A tyrosine on a loop is the landmark of this site on the DUF4352 domain-containing protein from Acetoanaerobium noterae, where a short helix and other loops supply asparagines and acidic side chains. Facing it is a helical minibinder of 83 residues.

Target: MKKILIMLAMALLLTGCQAKEVSQEIQEVKEEPKTKQTLDVNVIGVTEHTEDKWDELEDGKKLILLEVSITNNSTDDYEFNPNYLLLNINSQKESISDKIPKDTEVLNGGYIKPGETLKGYVSFEVMENITDYEVYYEDYGDNSFKVK

Starting binder: GKLELSEEEIDKLVEAFVKQVEGSPLLKKFLKTAESKEEVEEQLTKEIRYFVKQMLDRPATDDSVAKIRIKAIEKLKEKGLLN

Predicted starting complex, target first:
Amino acid sequence: MKKILIMLAMALLLTGCQAKEVSQEIQEVKEEPKTKQTLDVNVIGVTEHTEDKWDELEDGKKLILLEVSITNNSTDDYEFNPNYLLLNINSQKESISDKIPKDTEVLNGGYIKPGETLKGYVSFEVMENITDYEVYYEDYGDNSFKVK
Amino acid sequence: GKLELSEEEIDKLVEAFVKQVEGSPLLKKFLKTAESKEEVEEQLTKEIRYFVKQMLDRPATDDSVAKIRIKAIEKLKEKGLLN
């Protein structure tokens, strides 16, 4: 029994509560929106790789590794799932890959509290000749938009 | 690379994944609003693949993921979370 039992006991998937950063300030009183609870998703870095933590990829493939920052600007906890990030190539949206380069801080799912930001990496396995793509965010709720 | 999971490991992951769905308003909303069996199967495959990678810190083979998906769908139907 490879200790998988402990991981399956799962205390796992729980939210990280991290009151981060913010040191300032709510002073920007935006006087309008009442439903503005918005989710701010940004791609803050992009790299490409030909191997994951375990193996080289198939010839002709690469990983596009995105560093993503997600801020919950609403007043309620937001249920984040990295599968909501999609890569659009030739009008086809691709899901994240479970292949991740070594020493990569993976973006994990969980609840993001109001005002908090979650950051980490996701990857997409694509053909190596792909140079044009768009990033989308689509949850099963009210968020559906282009990120870049 | 990928892990080929035993039947015991698969059963435990099915139980854990179904509990995750029970605690997820957005996944439950997806299951209620999905338009076809194919859409459910495709999306649950993606969710299970990532769930297993997170739980075990290593991806599982496609065959293992499919076995988890088949059993998870059965359990979700039994619990009234999927038609």

Every structure and binding effect here is a computer prediction, with nothing measured. Each mutant is compared with the parent sequence, the best design up to that point. Edited positions always belong to the binder.

## Mutant 1

Q: The edit is K to R at position 53, where the helix 3 lysine rests against target D98. True or false: this mutant is predicted to outperform the parent sequence.

A: True, and it becomes the parent sequence. Arginine keeps D98 and also reaches target V106, so the extra nonpolar contact may be what helps.

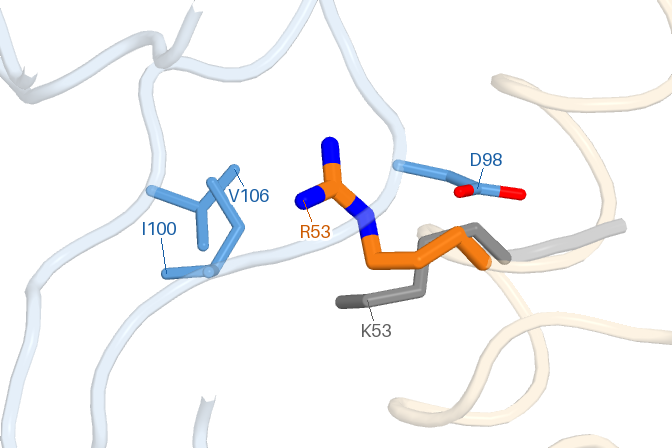
K to R at position 53 near target D98, I100 and V106, with the old side chain gray, the new one orange and target residues blue. Only one of the repeated predictions is pictured each time, with dashes for its possible hydrogen bonds; only those that persist from model to model count as bonds in the text.

## Mutant 2

Q: The loop proline lies against target W54 and D98. Does P to D at position 59 do anything to predicted binding?

A: Yes, it weakens it sharply. The aspartate gives up that packing and sits near the negative charge of D98, so repulsion is a likely cause.

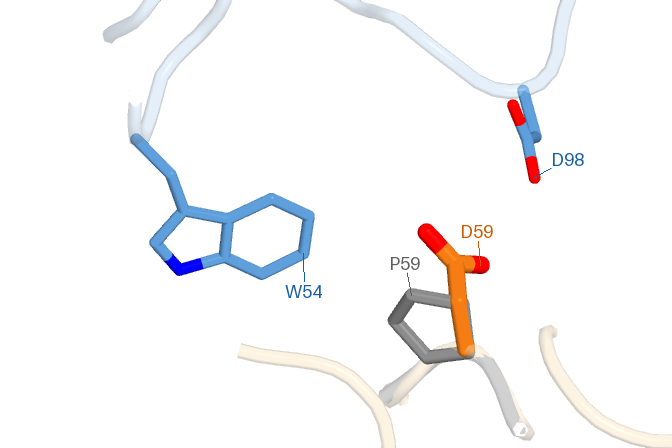
P to D at position 59, overlaid beside target W54 and D98.

## Mutant 3

Q: This helix 2 proline only grazes target E79 and Y111. Does P to E at position 25 hurt modelled binding?

A: No, it is essentially unchanged. Glutamate just brushes E79, probably too lightly for the like charges to matter.

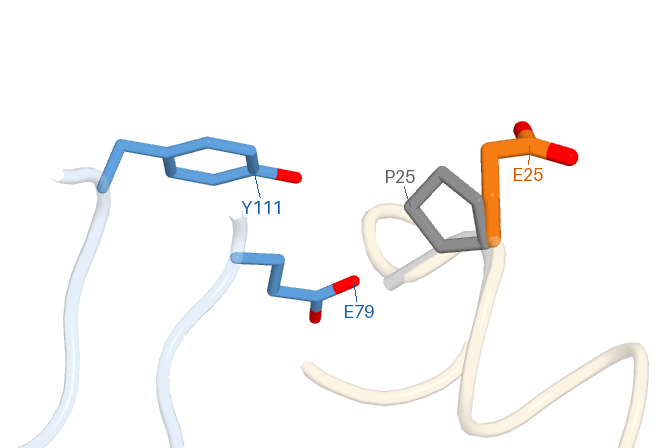
P to E at position 25, with target E79 and Y111.

## Mutant 4

Q: The helix 3 glutamine leans on target N108. Would Q to T at position 54 strengthen the predicted grip?

A: No, it stays roughly where it was. The shorter threonine hardly reaches N108, suggesting that this contact contributes little.

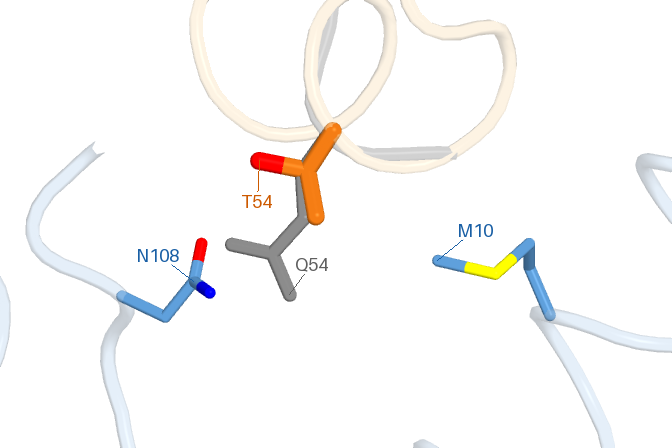
Q to T at position 54, overlaid with target M10 and N108.

## Mutant 5

Q: Take S to D at position 24, L to V at position 26 and Y to V at position 50. The serine and the leucine's backbone hydrogen-bond to target E79, and the leucine also touches Y84, D139 and Y140. The tyrosine meets target P82 and the G109 backbone. What is the expected affinity change?

A: A large decrease. The binder shifts: D24 has no lasting contact, V26 lands on target L5, and V50 keeps only P82. Losing the bonds to E79 may be costly, but no edit can be blamed individually.

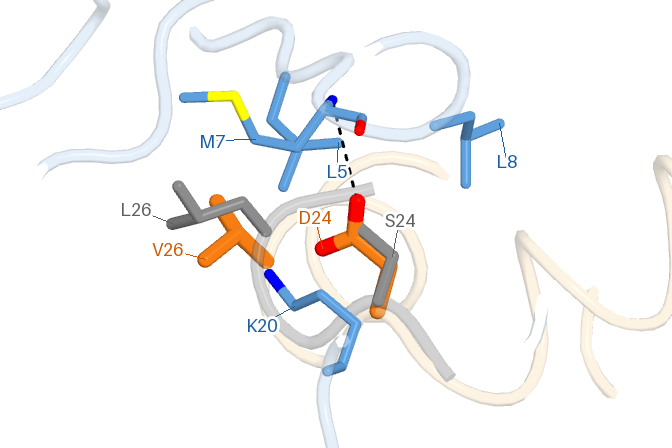
L to V at position 26 and S to D at position 24, overlaid with target L5, M7, L8 and K20.

## Mutant 6

Q: The edit is R to L at position 53, where arginine touches target D98 and V106. True or false: the mutant should bind better in the model.

A: True, and leucine is carried forward. The binder resettles with L53 against target D98 and I100. Like arginine before it, leucine finds a nonpolar partner beyond D98, which may matter more than charge.

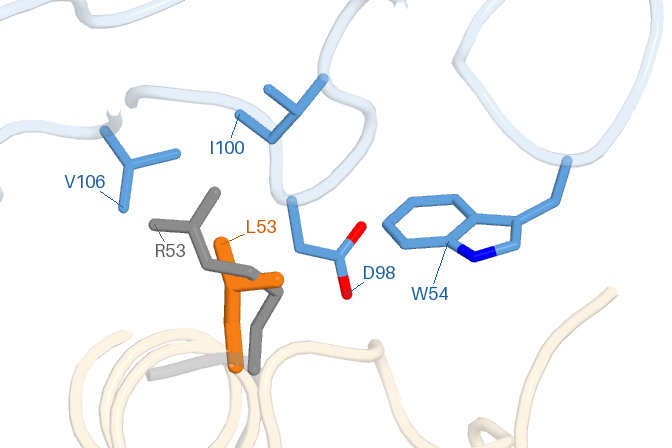
R to L at position 53, among target W54, D98, I100 and V106.

## Mutant 7

Q: Take E to I at position 35, Q to L at position 43 and Q to Y at position 54. Binder E35 has no stable contact, Q43 hydrogen-bonds to target Y140, and Q54 touches N108 and bonds to the G109 backbone. Do these edits affect predicted binding?

A: Yes, they weaken it greatly. I35 stays free, while L43 and Y54 keep their packing but lose the hydrogen bonds. The binder moves and its L26 leaves target Y84, D139 and Y140, a plausible cause that cannot be traced to one edit.

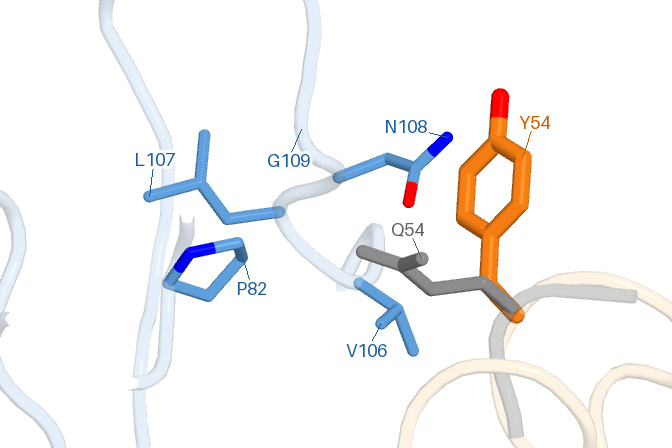
Q to Y at position 54, with target P82, V106, L107, N108 and G109.

## Mutant 8

Q: This helix 3 glutamate makes no persistent target contact. Does E to L at position 39 hurt computed binding?

A: No, it hardly changes. Leucine finds no partner either, as fits a position outside the interface.

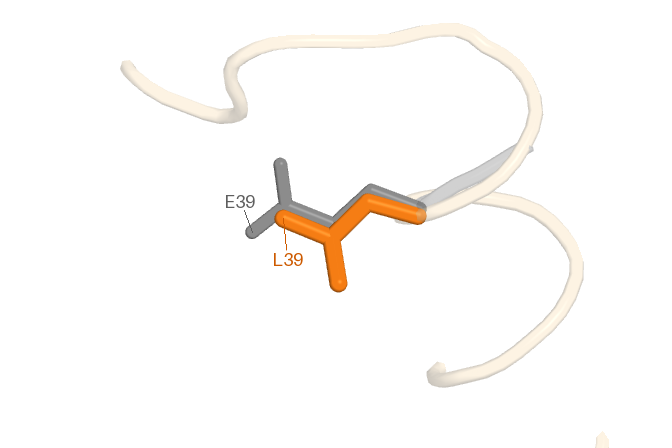
E to L at position 39, overlaid, with no target residue near enough to draw.

## Mutant 9

Q: The loop arginine lies against target W54. Would R to V at position 58 tighten the modelled grip?

A: No, it stays about the same. Valine only skims the ring, so the arginine's contact seems dispensable.

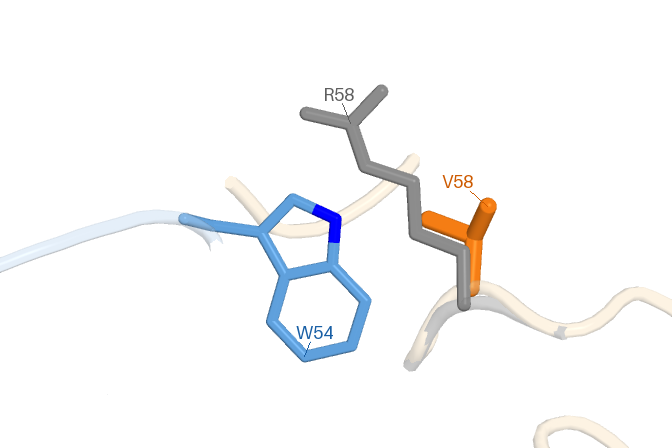
R to V at position 58, beside target W54.

## Mutant 10

Q: Take S to V at position 24, P to K at position 25 and K to I at position 46. The serine hydrogen-bonds to target E79, the proline grazes E79 and Y111, and the lysine hydrogen-bonds to S95. What is the expected affinity change?

A: A steep drop. In a shifted pose, V24 rests on target E79, K25 brushes it, and I46 meets N83 and S95. Replacing hydrogen bonds with greasy contacts probably suits these polar partners poorly, though the edits' effects cannot be separated.

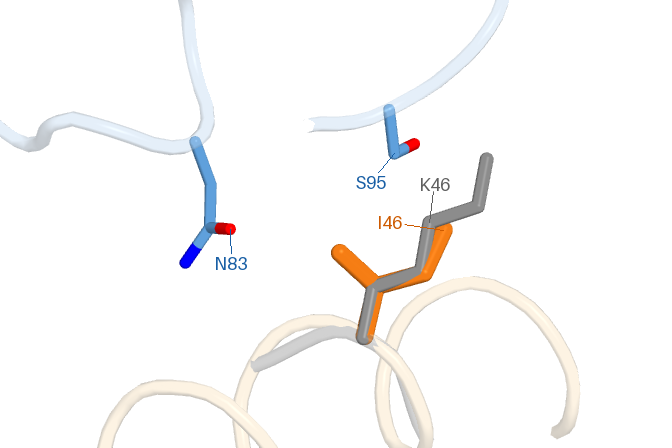
K to I at position 46, overlaid with target N83 and S95.

## Mutant 11

Q: Take K to R at position 29, E to T at position 47 and Y to R at position 50. The lysine skims target Y140 and G141, the glutamate hydrogen-bonds to N81, N83 and Y140, and the tyrosine meets P82, I96 and the L107 backbone. True or false: this mutant is predicted to beat the parent sequence.

A: False, it falls far short. R29 stays peripheral, and R50 keeps the tyrosine's partners and adds the target's S97 backbone. T47 appears too short for the glutamate's hydrogen bonds, making it a suspect, though it is not tested alone.

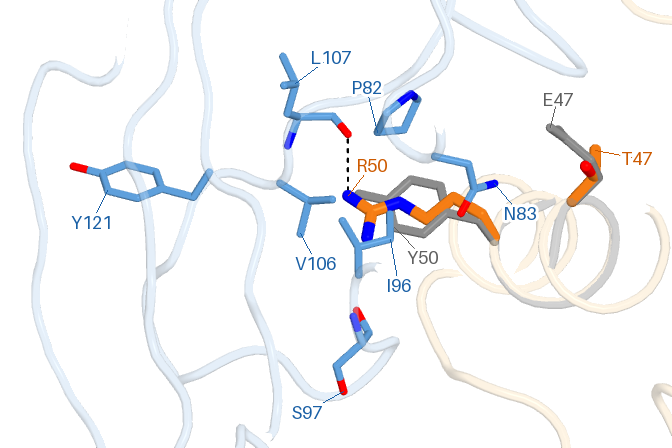
Y to R at position 50 and E to T at position 47, overlaid with target residues including P82, N83, I96, S97 and L107.

## Mutant 12

Q: Take K to R at position 2, E to Q at position 39 and Q to M at position 43. The lysine brushes target D98, the glutamate is free, and the glutamine hydrogen-bonds to Y140. Do these edits do anything to modelled binding?

A: Not really, they are neutral together. R2 forms salt bridges with target D55 and D98, Q39 stays free, and M43 touches Y140 without a hydrogen bond. Gains and losses may cancel.

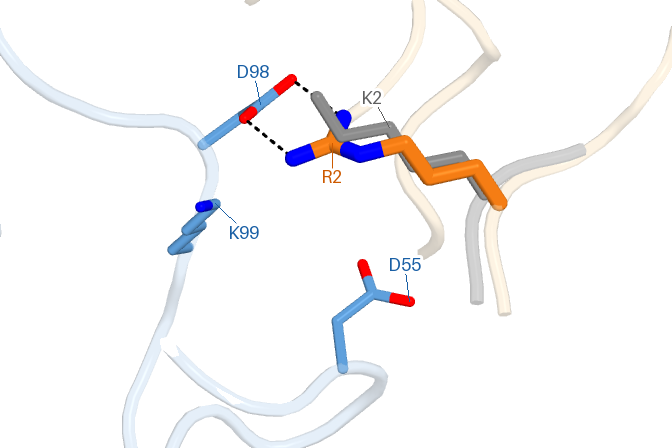
K to R at position 2, overlaid with target D55, D98 and K99.

## Mutant 13

Q: This helix 2 leucine sits against target Y140. Does L to F at position 27 hurt predicted binding?

A: No, it is much the same. Phenylalanine also covers Y140, although the binder shifts and its E47 loses a hydrogen bond to that tyrosine. Either hydrophobic side chain seems to serve.

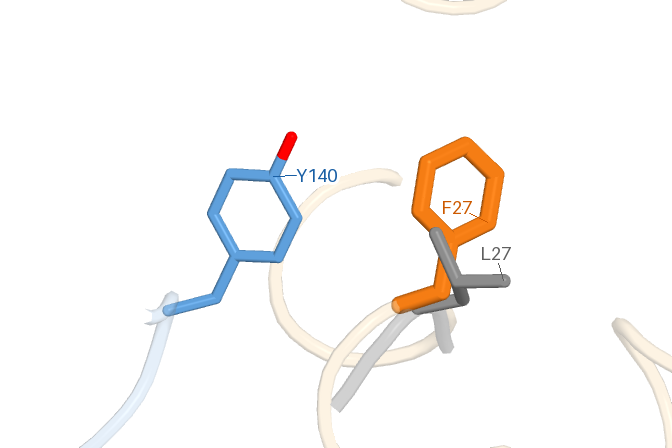
L to F at position 27, beside target Y140.

## Mutant 14

Q: Take E to Q at position 47 and Y to Q at position 50. The glutamate bonds to target N81, N83 and Y140, and the tyrosine meets P82, I96 and the L107 backbone. Would the pair strengthen the predicted grip?

A: Yes, and both edits enter the parent sequence. Q47 holds target N81 and Y140, Q50 keeps only P82, and the backbone of binder K46 now bonds to N83. Neutral amides may suit this asparagine-rich patch, but the credit belongs to the pair.

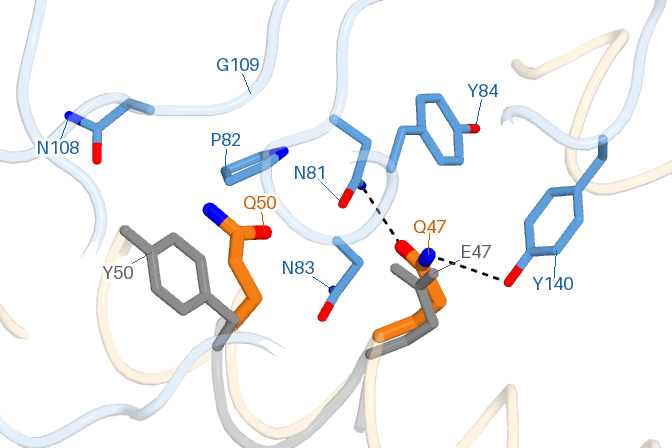
Y to Q at position 50 and E to Q at position 47, with target residues including N81, P82, N83 and Y140.

## Mutant 15

Q: The glutamine rests on target P82. What is the expected affinity change for Q to K at position 50?

A: A large decrease. The model cannot place this mutant reliably, so contacts offer no explanation. Positive charge may be unwelcome here, which would also fit the arginine in mutant 11.

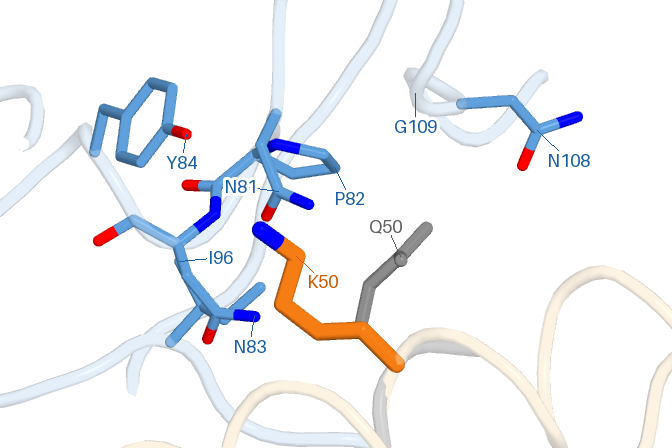
Q to K at position 50, laid onto the parent's pose near target residues including P82, N83 and I96.

## Mutant 16

Q: Take L to R at position 26 and K to L at position 29. The leucine touches target Y84, D139 and Y140 while its backbone bonds to E79, and the lysine skims Y140, G141 and D142. True or false: the mutant is predicted to outperform the parent sequence.

A: False, it does much worse. R26 gains a salt bridge to target D139 but loses Y140, which L29 only grazes. Nonpolar cover on that ring may be worth more than the charge pair, though either edit could be responsible.

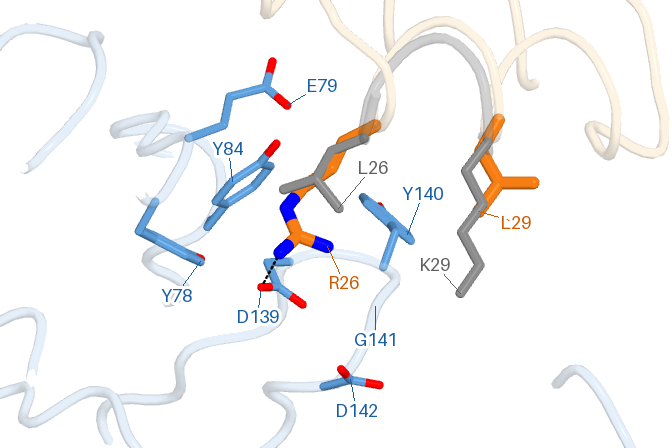
L to R at position 26 and K to L at position 29, with target residues including E79, Y84, D139 and Y140.

## Mutant 17

Q: Take K to R at position 2, L to M at position 26 and L to R at position 53. The lysine forms a salt bridge with target D98, L26 touches E79, Y84, D139 and Y140, and L53 meets D98 and I100. Do these edits change predicted binding?

A: Yes, they strengthen it, and all are kept. R2 bridges target D55 and D98, M26 spans Y78, E79, D139 and Y140, and R53 touches V106 and hydrogen-bonds to N108. Any could contribute. Arginine lost to leucine at position 53 earlier, so its value may depend on the other edits.

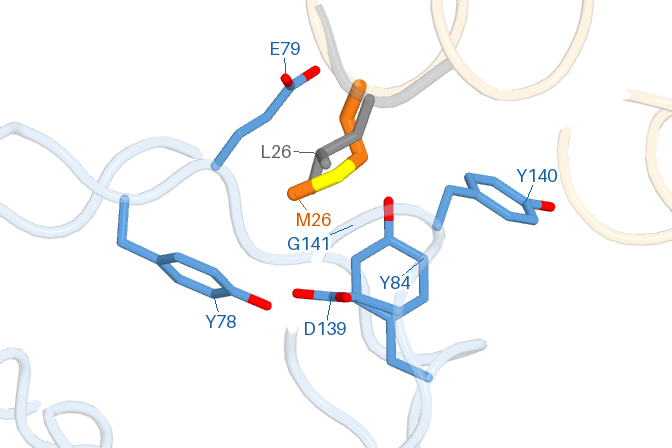
L to M at position 26, with target Y78, E79, Y84, D139, Y140 and G141.

## The final design and what this target wants

Mutant 17 is the best design overall, with a confidently modelled interface and much better predicted binding than the start.

Final binder: GRLELSEEEIDKLVEAFVKQVEGSPMLKKFLKTAESKEEVEEQLTKQIRQFVRQMLDRPATDDSVAKIRIKAIEKLKEKGLLN

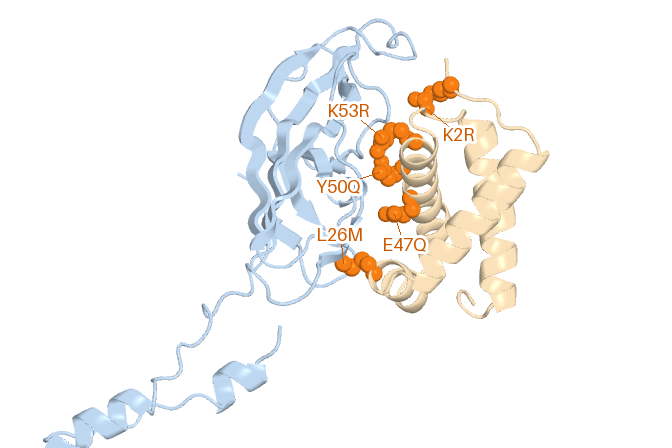
The final complex, with the target pale blue, the binder pale orange and side chains that differ from the start as orange spheres.

The predictions favor surrounding target Y140 with hydrophobic side chains: methionine or leucine at binder position 26, leucine or phenylalanine at 27, and the original phenylalanine at 30. Around these, they favor hydrogen bonds from binder S24 to target E79, K46 to S95, and Q47 to N81 and Y140, with Q50 resting on P82. Much of this evidence comes from combined edits.

Near target D98, the favored choices are arginine or leucine at binder position 53, reaching V106 or I100, and proline at 59. Arginine at 2 complements the acidic surface but shows no isolated benefit. Positions 25, 39, 54 and 58 tolerate the single edits tried.

The predictions argue most clearly against aspartate at 59 and lysine at 50. More tentatively, they disfavor valine or arginine at 26 and edits that strip hydrogen bonds from positions 24, 46 and 47.